The target is a DUF1491 domain-containing protein from Alphaproteobacteria.

Target sequence: MFFMSLRLKSELYVQSLVRRVQAAMGAAYVLRRGDKDAGGIYVRVNRLDGTAGVLNMFTDMDGAQSFRVVLPVDSDEAESDALIEREMQRDPDIWVVDIEDARGRHFLEGRIEGVWD

Starting minibinder sequence: NDGLTKEEKLEKSLKRFKRRLEKAAANRDYYMDDAGGDGKKEAKALKEFQKEVKKITEDYKKRYAEIQEEFA

The predicted pose of the binder on its target:
């Protein structure tokens, strides 16, 4: 049997992420509903100390869902706000999830490109 | 402490308060839409929103009092 790489539809991925955060007693907010099938996904992690990082989920050449660090977790919260606002203006189909976790955990599964912390 | 004036700290605190309220409302709207008319899900979404607004308001009041005391 030949098997193509699996990619969760964007809404399903977001819903799963939110449940994982909640199971760990974190807070997750869906700030923007994107395209349910293929919308890009931005995840912000706010450490509640004036810092917040941003990751962007993308599908790599093999069809695997991967993530890259757009802003490290120790970035200024205001910078993360500005970034998210710009991306929402550029692309109406993106999902935006805001996670509040003092430890700076993103709760994403898979490979992450860049330096988070 | 960080070199900001009282007015600058109050302005920053108010902007954060407003942003947190906007975030809570966007989240409520998502779950209200996700509920698809299910009354139990709608009631849950509204209850969680009200809890979050209460917490945000309490945090703002606390920060306001801290700033007032710092510059007393």
């Amino acid at each position: 049997m030949f098997f193509m790489s699996l990619r969760l539809k964007s809404e399903l991925y977001v819903q799963s992420l939110v449940r994982r955060v909640q199971a760990a007693m974190g807070a997750a907010y869906v700030l923007r509903r994107g395209d349910k099938d293929a919308g890009g996904i931005y995840v912000r992690v706010n450490r509640l100390d004036g810092t917040a990082g941003v990751l962007n989920m993308f599908t790599d050449m093999d069809g695997a869902q991967s993530f890259r660090v757009v802003l490290p977790v120790d970035s200024d919260e205001a910078e993360s706000d500005a970034l998210i606002e710009r991306e929402m203006q550029r692309d109406p189909d993106i999902w935006v999830v805001d996670i509040e976790d003092a430890r700076g955990r993103h709760f994403l599964e898979g490979r992450i490109e860049g330096v988070w912390d | 402490n960080d070199g900001l004036t009282k007015e600058e700290k109050l302005e920053k605190s108010l902007k954060r308060f407003k942003r947190r309220l906007e975030k809570a409302a966007a989240n409520r709207d998502y779950y209200m839409d996700d509920a698809g008319g299910d009354g139990k899900k709608e009631a849950k979404a509204l209850k969680e929103f009200q809890k979050e607004v209460k917490k945000i308001t309490e945090d703002y009041k606390k920060r306001y009092a801290e700033i007032q005391e710092e510059f007393a």

All structures and effects on binding here are computed, with each outcome judged from a predicted interface rather than measured.

## Trial 1: Positions 16 and 30

Q: The starting design is the first template, the design each trial is built on and compared with. What do R16L and Y30P do in its first helix?

A: Predicted affinity is much lower. Binder Arg16 only grazes target Glu77, but Tyr30 rests against target Val30, Arg33 and Trp95. The variant cannot be placed reliably on the target. Proline removes the aromatic ring and tends to disrupt helices, making it the likelier cause, though the replacements are not tested separately.

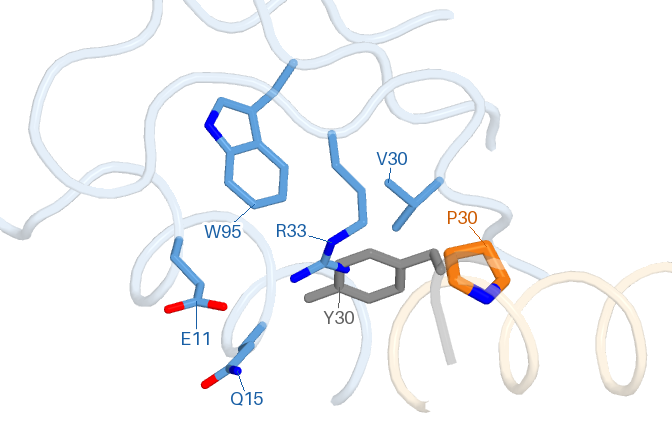
Y30P, with the old side chain in gray, the new one in orange, and target Glu11, Gln15, Val30, Arg33 and Trp95 in blue. Dashes in these pictures mark polar contacts in a single prediction; a bond that most other predictions lack is treated as absent in the text.

## Trial 2: Positions 16 and 47

Q: How does the binder fare with R16Q in helix 1 and K47A in helix 2?

A: The modelled interface improves greatly, and this variant becomes the template. Where Arg16 brushes target Glu77, Gln16 hydrogen-bonds to the backbone of Leu48 in a target loop. Binder Arg20 gains packing against target Leu48 and Glu100, while binder Glu52 loses its hydrogen bond to target Tyr29. Neither lysine nor alanine at binder position 47 makes a lasting contact, which points toward Gln16 without isolating its effect.

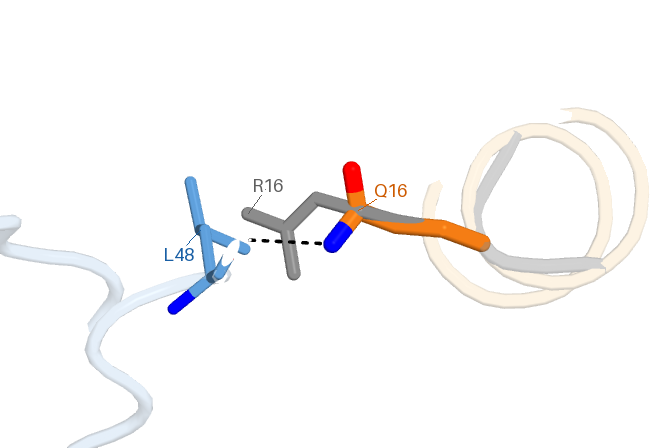
R16Q beside target Leu48, with the old binder laid onto the new pose.

## Trial 3: Positions 20 and 34

Q: R20N and D34Q turn two charged side chains of helix 1 into neutral amides. What follows?

A: The pair is expected to reduce affinity sharply. In the template, Arg20 lies against target Leu48 and forms a salt bridge with target Glu100. Binder Asp34 pairs with target Arg33, although it also sits near the like charge of target Glu11. Amides cannot form either salt bridge, which may be why no dependable pose emerges.

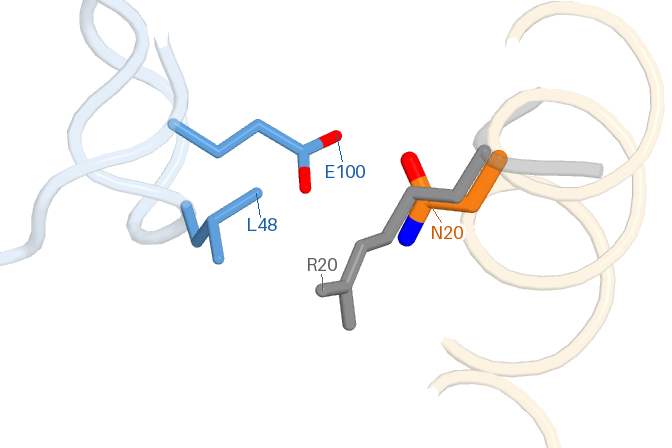
R20N near target Leu48 and Glu100, with the variant laid onto the template's pose.

## Trial 4: Positions 26 and 27

Q: What happens when A26I and N27T put branched side chains in helix 1, facing a target strand?

A: Predicted affinity is higher, so both replacements join the template. Binder Ile26 meets target Leu31 as alanine does, plausibly with more hydrophobic surface. Binder Thr27 keeps asparagine's packing against target Tyr29 and its hydrogen bond to the target Val30 backbone. Elsewhere, binder Tyr30 gains a hydrogen bond to target Gln15, and binder Glu52 regains one to target Tyr29 while coming close to target Glu100. The credit belongs to the pair.

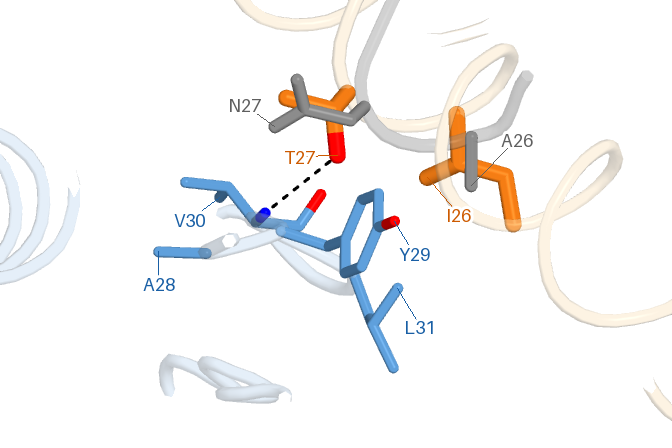
A26I and N27T against target Ala28, Tyr29, Val30 and Leu31.

## Trial 5: Positions 20 and 30

Q: R20L and Y30F make the binding face more hydrophobic. How does the variant compare?

A: It underperforms badly in silico and has no reliable pose. Leucine cannot reproduce binder Arg20's salt bridge to target Glu100. Phenylalanine keeps the ring of binder Tyr30 but lacks the hydroxyl for hydrogen bonding to target Glu11 and Gln15. Either loss could be responsible, and the template stays as it is.

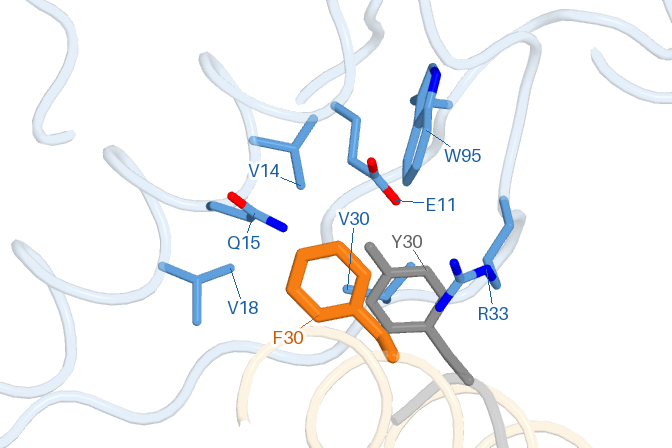
Y30F among target Glu11, Gln15, Val30, Arg33 and Trp95.

## Trial 6: Position 30

Q: What is the effect of Y30N, which leaves a small polar side chain in place of the ring?

A: The modelled interface deteriorates severely. Binder Asn30 hydrogen-bonds to the target Val30 backbone and still touches target Arg33. However, it gives up tyrosine's packing with target Val30 and Trp95 and its hydrogen bonds to target Glu11 and Gln15. Binder Arg20 also loses its packing with target Leu48. A new hydrogen bond apparently cannot make up for tyrosine's bulk and reach.

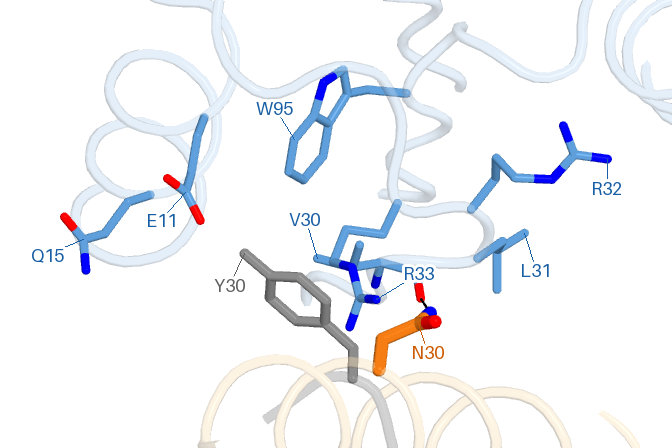
Y30N with target Glu11, Gln15, Val30, Arg33 and Trp95.

## Trial 7: Positions 26 and 34

Q: I26W and D34E enlarge two binder side chains without changing their charge. What is the result?

A: Predicted affinity falls far below the template's. Binder Trp26 contacts target Leu31, as isoleucine does. Binder Asp34 sits near the negative charge of target Glu11, whereas Glu34 only skims target Glu11, Gln15 and Arg33. These contacts do not explain so large a drop.

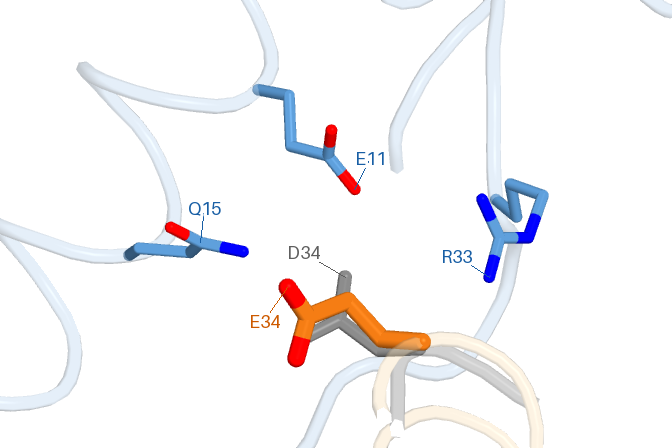
D34E near target Glu11, Gln15 and Arg33.

## Trial 8: Positions 20 and 23

Q: What if R20F and K23Y exchange two positive charges for aromatic rings?

A: A large reduction in affinity is expected. The template's Lys23 lies along target Tyr29 and Leu31 and forms salt bridges with target Asp98 and Glu100, despite the positive target Arg44 nearby. Binder Arg20 pairs with that same glutamate. The variant finds no convincing pose, perhaps because the rings leave this acidic patch without a countercharge from the binder.

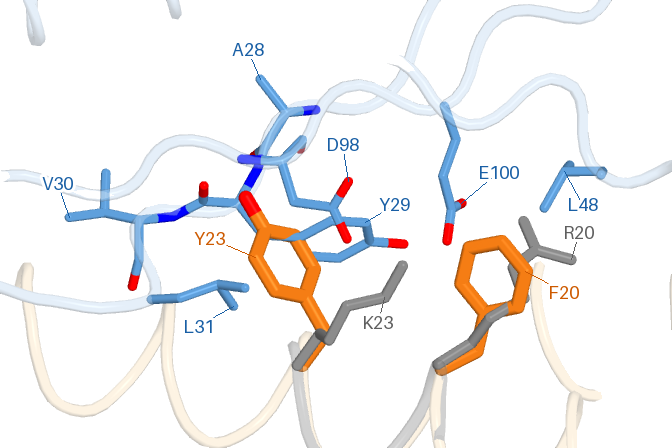
R20F and K23Y near target Tyr29, Leu31, Leu48, Asp98 and Glu100, with the variant laid onto the template's pose.

## Trial 9: Positions 23 and 24

Q: How do the neighbouring hydrophobic replacements K23I and A24F perform?

A: They underperform the template in silico by a wide margin. Binder Ile23 preserves lysine's packing with target Tyr29, Leu31 and Asp98, but the salt bridges to target Asp98 and Glu100 disappear. Binder Phe24, like alanine, hardly reaches target Tyr29. With the packing retained, the missing charge is the likeliest explanation, although A24F may contribute.

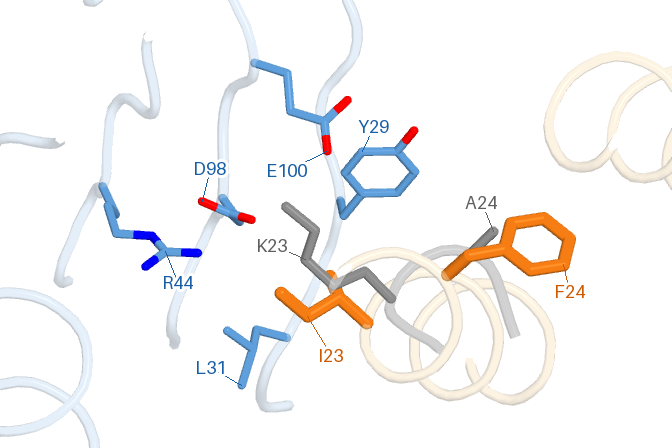
K23I and A24F facing target Tyr29, Leu31, Arg44, Asp98 and Glu100.

## Trial 10: Positions 16 and 23

Q: What happens when K23I is paired with Q16L instead?

A: Predicted affinity is again much lower, this time with no trustworthy pose. The template's Gln16 rests on target Leu48, a contact leucine could in principle make, but isoleucine cannot supply binder Lys23's salt bridges. The result fits a need for positive charge there, without ruling out a cost from Q16L.

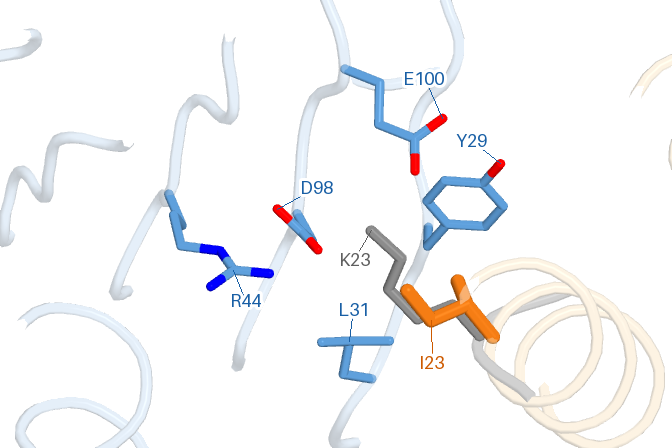
K23I near target Tyr29, Leu31, Arg44, Asp98 and Glu100, with the variant laid onto the template's pose.

## Trial 11: Position 7

Q: E7K reverses a charge near the start of helix 1. What does it do?

A: Predicted affinity is essentially unchanged, and the template keeps Glu7. Neither side chain holds a steady contact with the target, suggesting that extra positive charge does little when it has no partner.

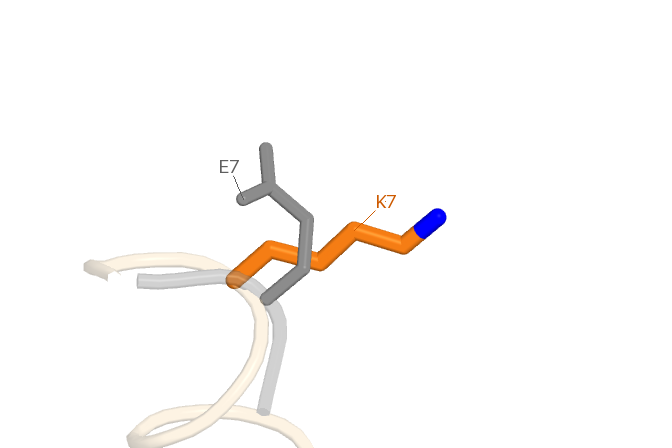
E7K, with no target residue close enough to be drawn.

## Trial 12: Position 52

Q: How does the interface respond to E52H in helix 2?

A: This replacement is expected to enhance affinity and is carried into the template. Binder Glu52 packs against target Tyr29 and hydrogen-bonds to it, but also holds a negative charge near target Glu100. His52 retains the packing and is mostly uncharged at neutral pH. Relief of that repulsion seems to outweigh the lost hydrogen bond.

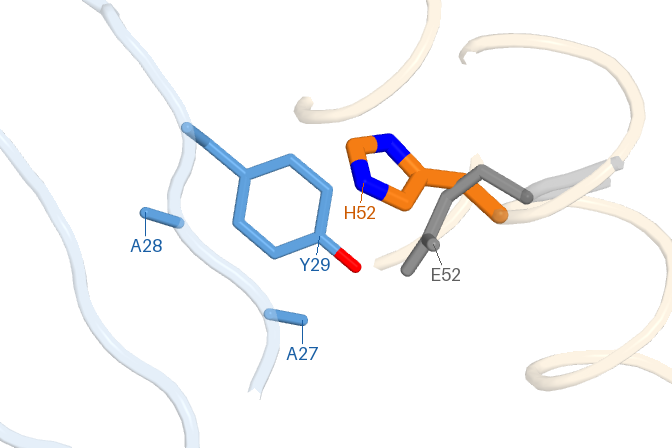
E52H beside target Ala27, Ala28 and Tyr29.

## Trial 13: Positions 27 and 52

Q: T27V and H52M make two binder neighbours of target Tyr29 nonpolar. What is the outcome?

A: The modelled interface deteriorates sharply, leaving the binder's placement uncertain. Valine resembles threonine in shape but has no hydroxyl to hydrogen-bond with the target Val30 backbone. That is a plausible cause, though methionine may also be a poor substitute for histidine against target Tyr29.

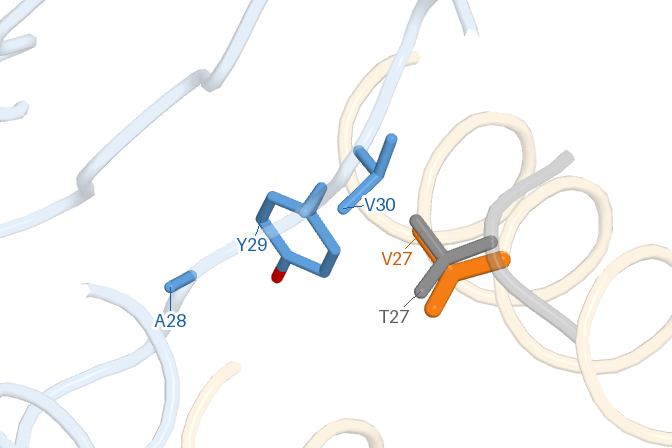
T27V beside target Ala28, Tyr29 and Val30.

## Trial 14: Position 48

Q: What comes of neutralizing a helix 2 glutamate with E48Q?

A: The variant performs about as well as the template in silico and is not adopted. Both side chains make only glancing contact with target Gln22. Binder Tyr30 loses its hydrogen bond to target Gln15, so that particular bond appears to matter little.

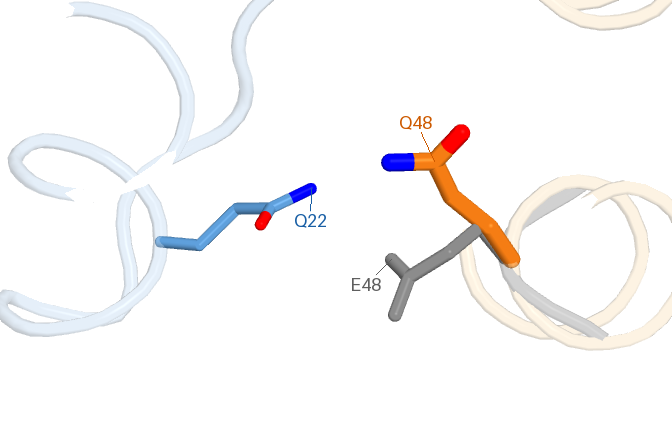
E48Q near target Gln22.

## Trial 15: Positions 20 and 52

Q: R20Y and H52W place a large aromatic side chain on each of the two helices. How does this fare?

A: Predicted affinity drops steeply, and no pose is reliable enough to show new contacts. Tyrosine lacks the charge that binder Arg20 offers target Glu100, while tryptophan is much bulkier than the histidine resting on target Tyr29. Lost attraction, crowding or both could account for the result.

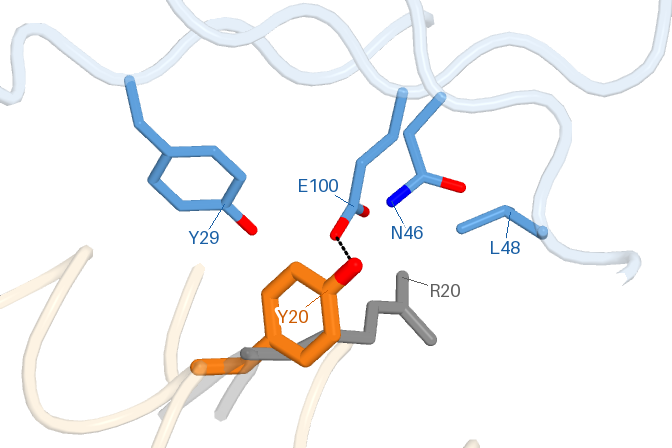
R20Y with target Tyr29, Asn46, Leu48 and Glu100.

## Trial 16: Position 19

Q: What changes when R19K trades one basic side chain for another?

A: Expected affinity stays about level, and the template retains Arg19. Lysine forms the same salt bridges to target Glu77 and Asp81, so either positive group seems to serve. The hydrogen bond from binder Tyr30 to target Gln15 again disappears without evident cost.

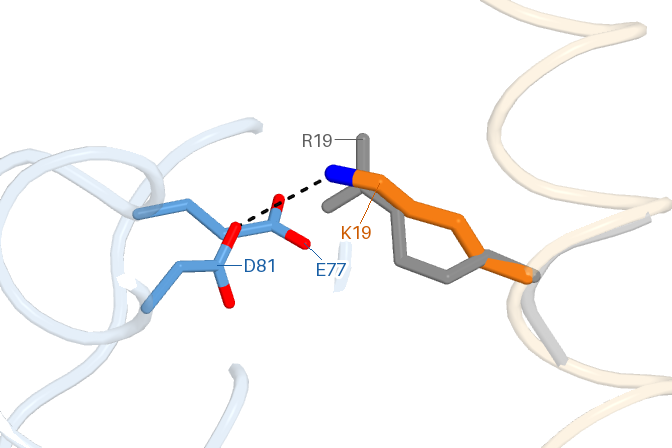
R19K facing target Glu77 and Asp81.

## Trial 17: Positions 52 and 56

Q: H52Y and I56Y put tyrosines on successive turns of helix 2. What is their effect?

A: The variant underperforms in silico. Binder Tyr56 packs and hydrogen-bonds with target Tyr29, which Ile56 scarcely reaches. Binder Tyr52, however, gives up histidine's contact with that ring and only brushes target Gln22, Ala27 and Ala28.

Helix 1 is affected too. Its Arg20 and Lys23 lose packing with target Leu48 and Asp98, respectively, and its Arg19 nears the like charge of target Arg44. These costs seem to exceed the gains, which include a hydrogen bond from binder Asp34 to target Gln15.

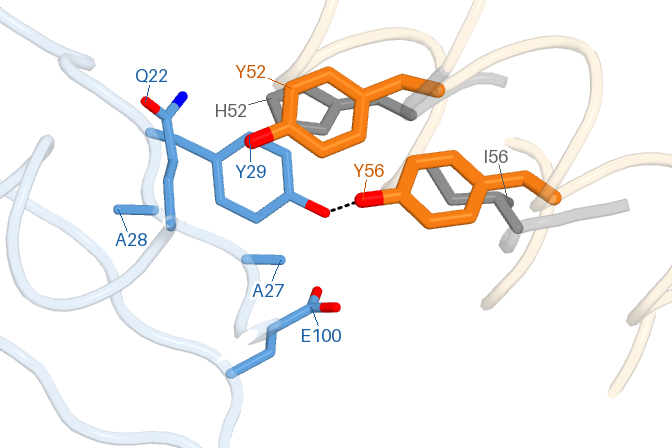
H52Y and I56Y near target Gln22, Ala27, Ala28, Tyr29 and Glu100.

## Trial 18: Positions 20 and 30

Q: How does the binder do with the smaller polar side chains of R20Q and Y30D?

A: Its predicted affinity is far lower, with no well-defined pose. Glutamine cannot form a salt bridge with target Glu100. Aspartate removes the ring that meets target Val30, Arg33 and Trp95, and it could be repelled by target Glu11. Their separate shares are unknown.

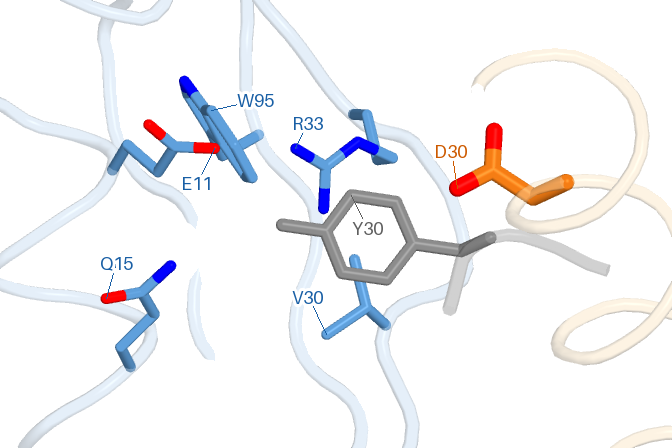
Y30D among target Glu11, Gln15, Val30, Arg33 and Trp95.

## Trial 19: Position 27

Q: What does T27I do on its own?

A: It is expected to reduce affinity greatly, and the binder can no longer be positioned with confidence. Isoleucine is larger than threonine and has no side-chain group to hydrogen-bond with the target Val30 backbone. Both asparagine and threonine make that bond, while the variant carrying valine also loses its pose. The missing hydrogen bond therefore seems a better explanation than size alone.

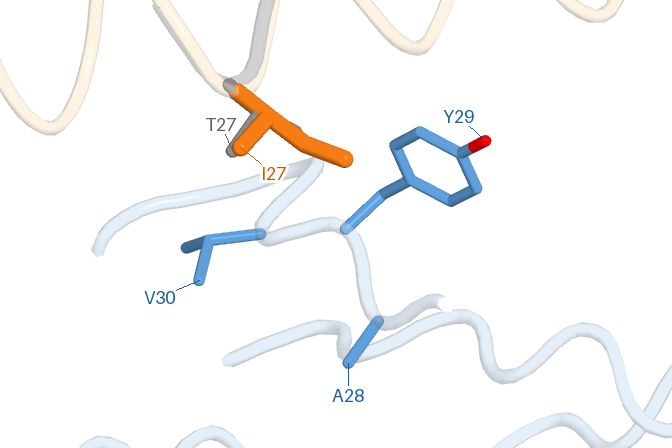
T27I near target Ala28, Tyr29 and Val30, with the variant laid onto the template's pose.

## What the predictions favor

The best design overall is the template from trial 12, carrying R16Q, A26I, N27T, K47A and E52H. It far outperforms the starting design in silico, and its interface is predicted with confidence.

Final sequence: NDGLTKEEKLEKSLKQFKRRLEKAAITRDYYMDDAGGDGKKEAKALAEFQKHVKKITEDYKKRYAEIQEEFA

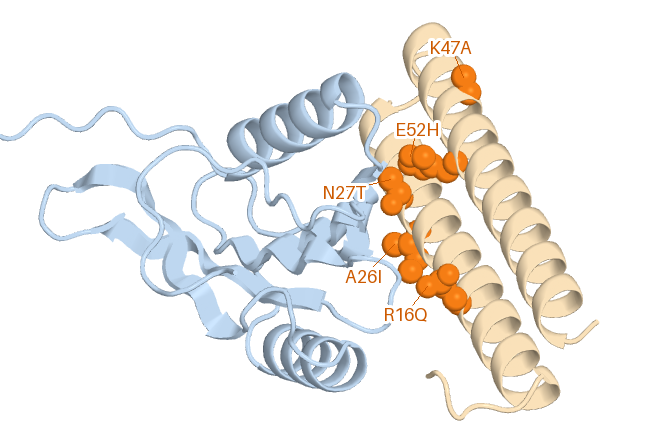
The final complex, with the target in pale blue, the binder in pale orange and the side chains that differ from the start as orange spheres.

Helix 1 carries most of the modelled interface. The predictions favor long, positive side chains opposite the target's acidic residues: arginine or lysine at binder position 19 for target Glu77 and Asp81, arginine at 20 for target Glu100, and lysine at 23 for target Asp98 and Glu100. The evidence for positions 20 and 23 is consistent but comes from paired replacements, as does the support for glutamine at 16.

Along the target's strand, they favor a medium-sized hydrophobic residue such as binder Ile26 against target Leu31, and a small hydrogen-bonding residue such as binder Thr27 at the target Val30 backbone. Tyrosine suits binder position 30, where it both packs and hydrogen-bonds. Binder Asp33 pairs with target Arg33 but is never varied. On helix 2, histidine at 52 meets target Tyr29 without bringing negative charge toward target Glu100.

The changes to avoid, by these predictions, are removing the charge at binder position 20 or 23, making 27 nonpolar, removing the ring at 30 and, less certainly, adding larger aromatics at 26 or 52. This target appears to want packing combined with well-placed charges and hydrogen bonds, and extra hydrophobic surface does not seem to substitute for them.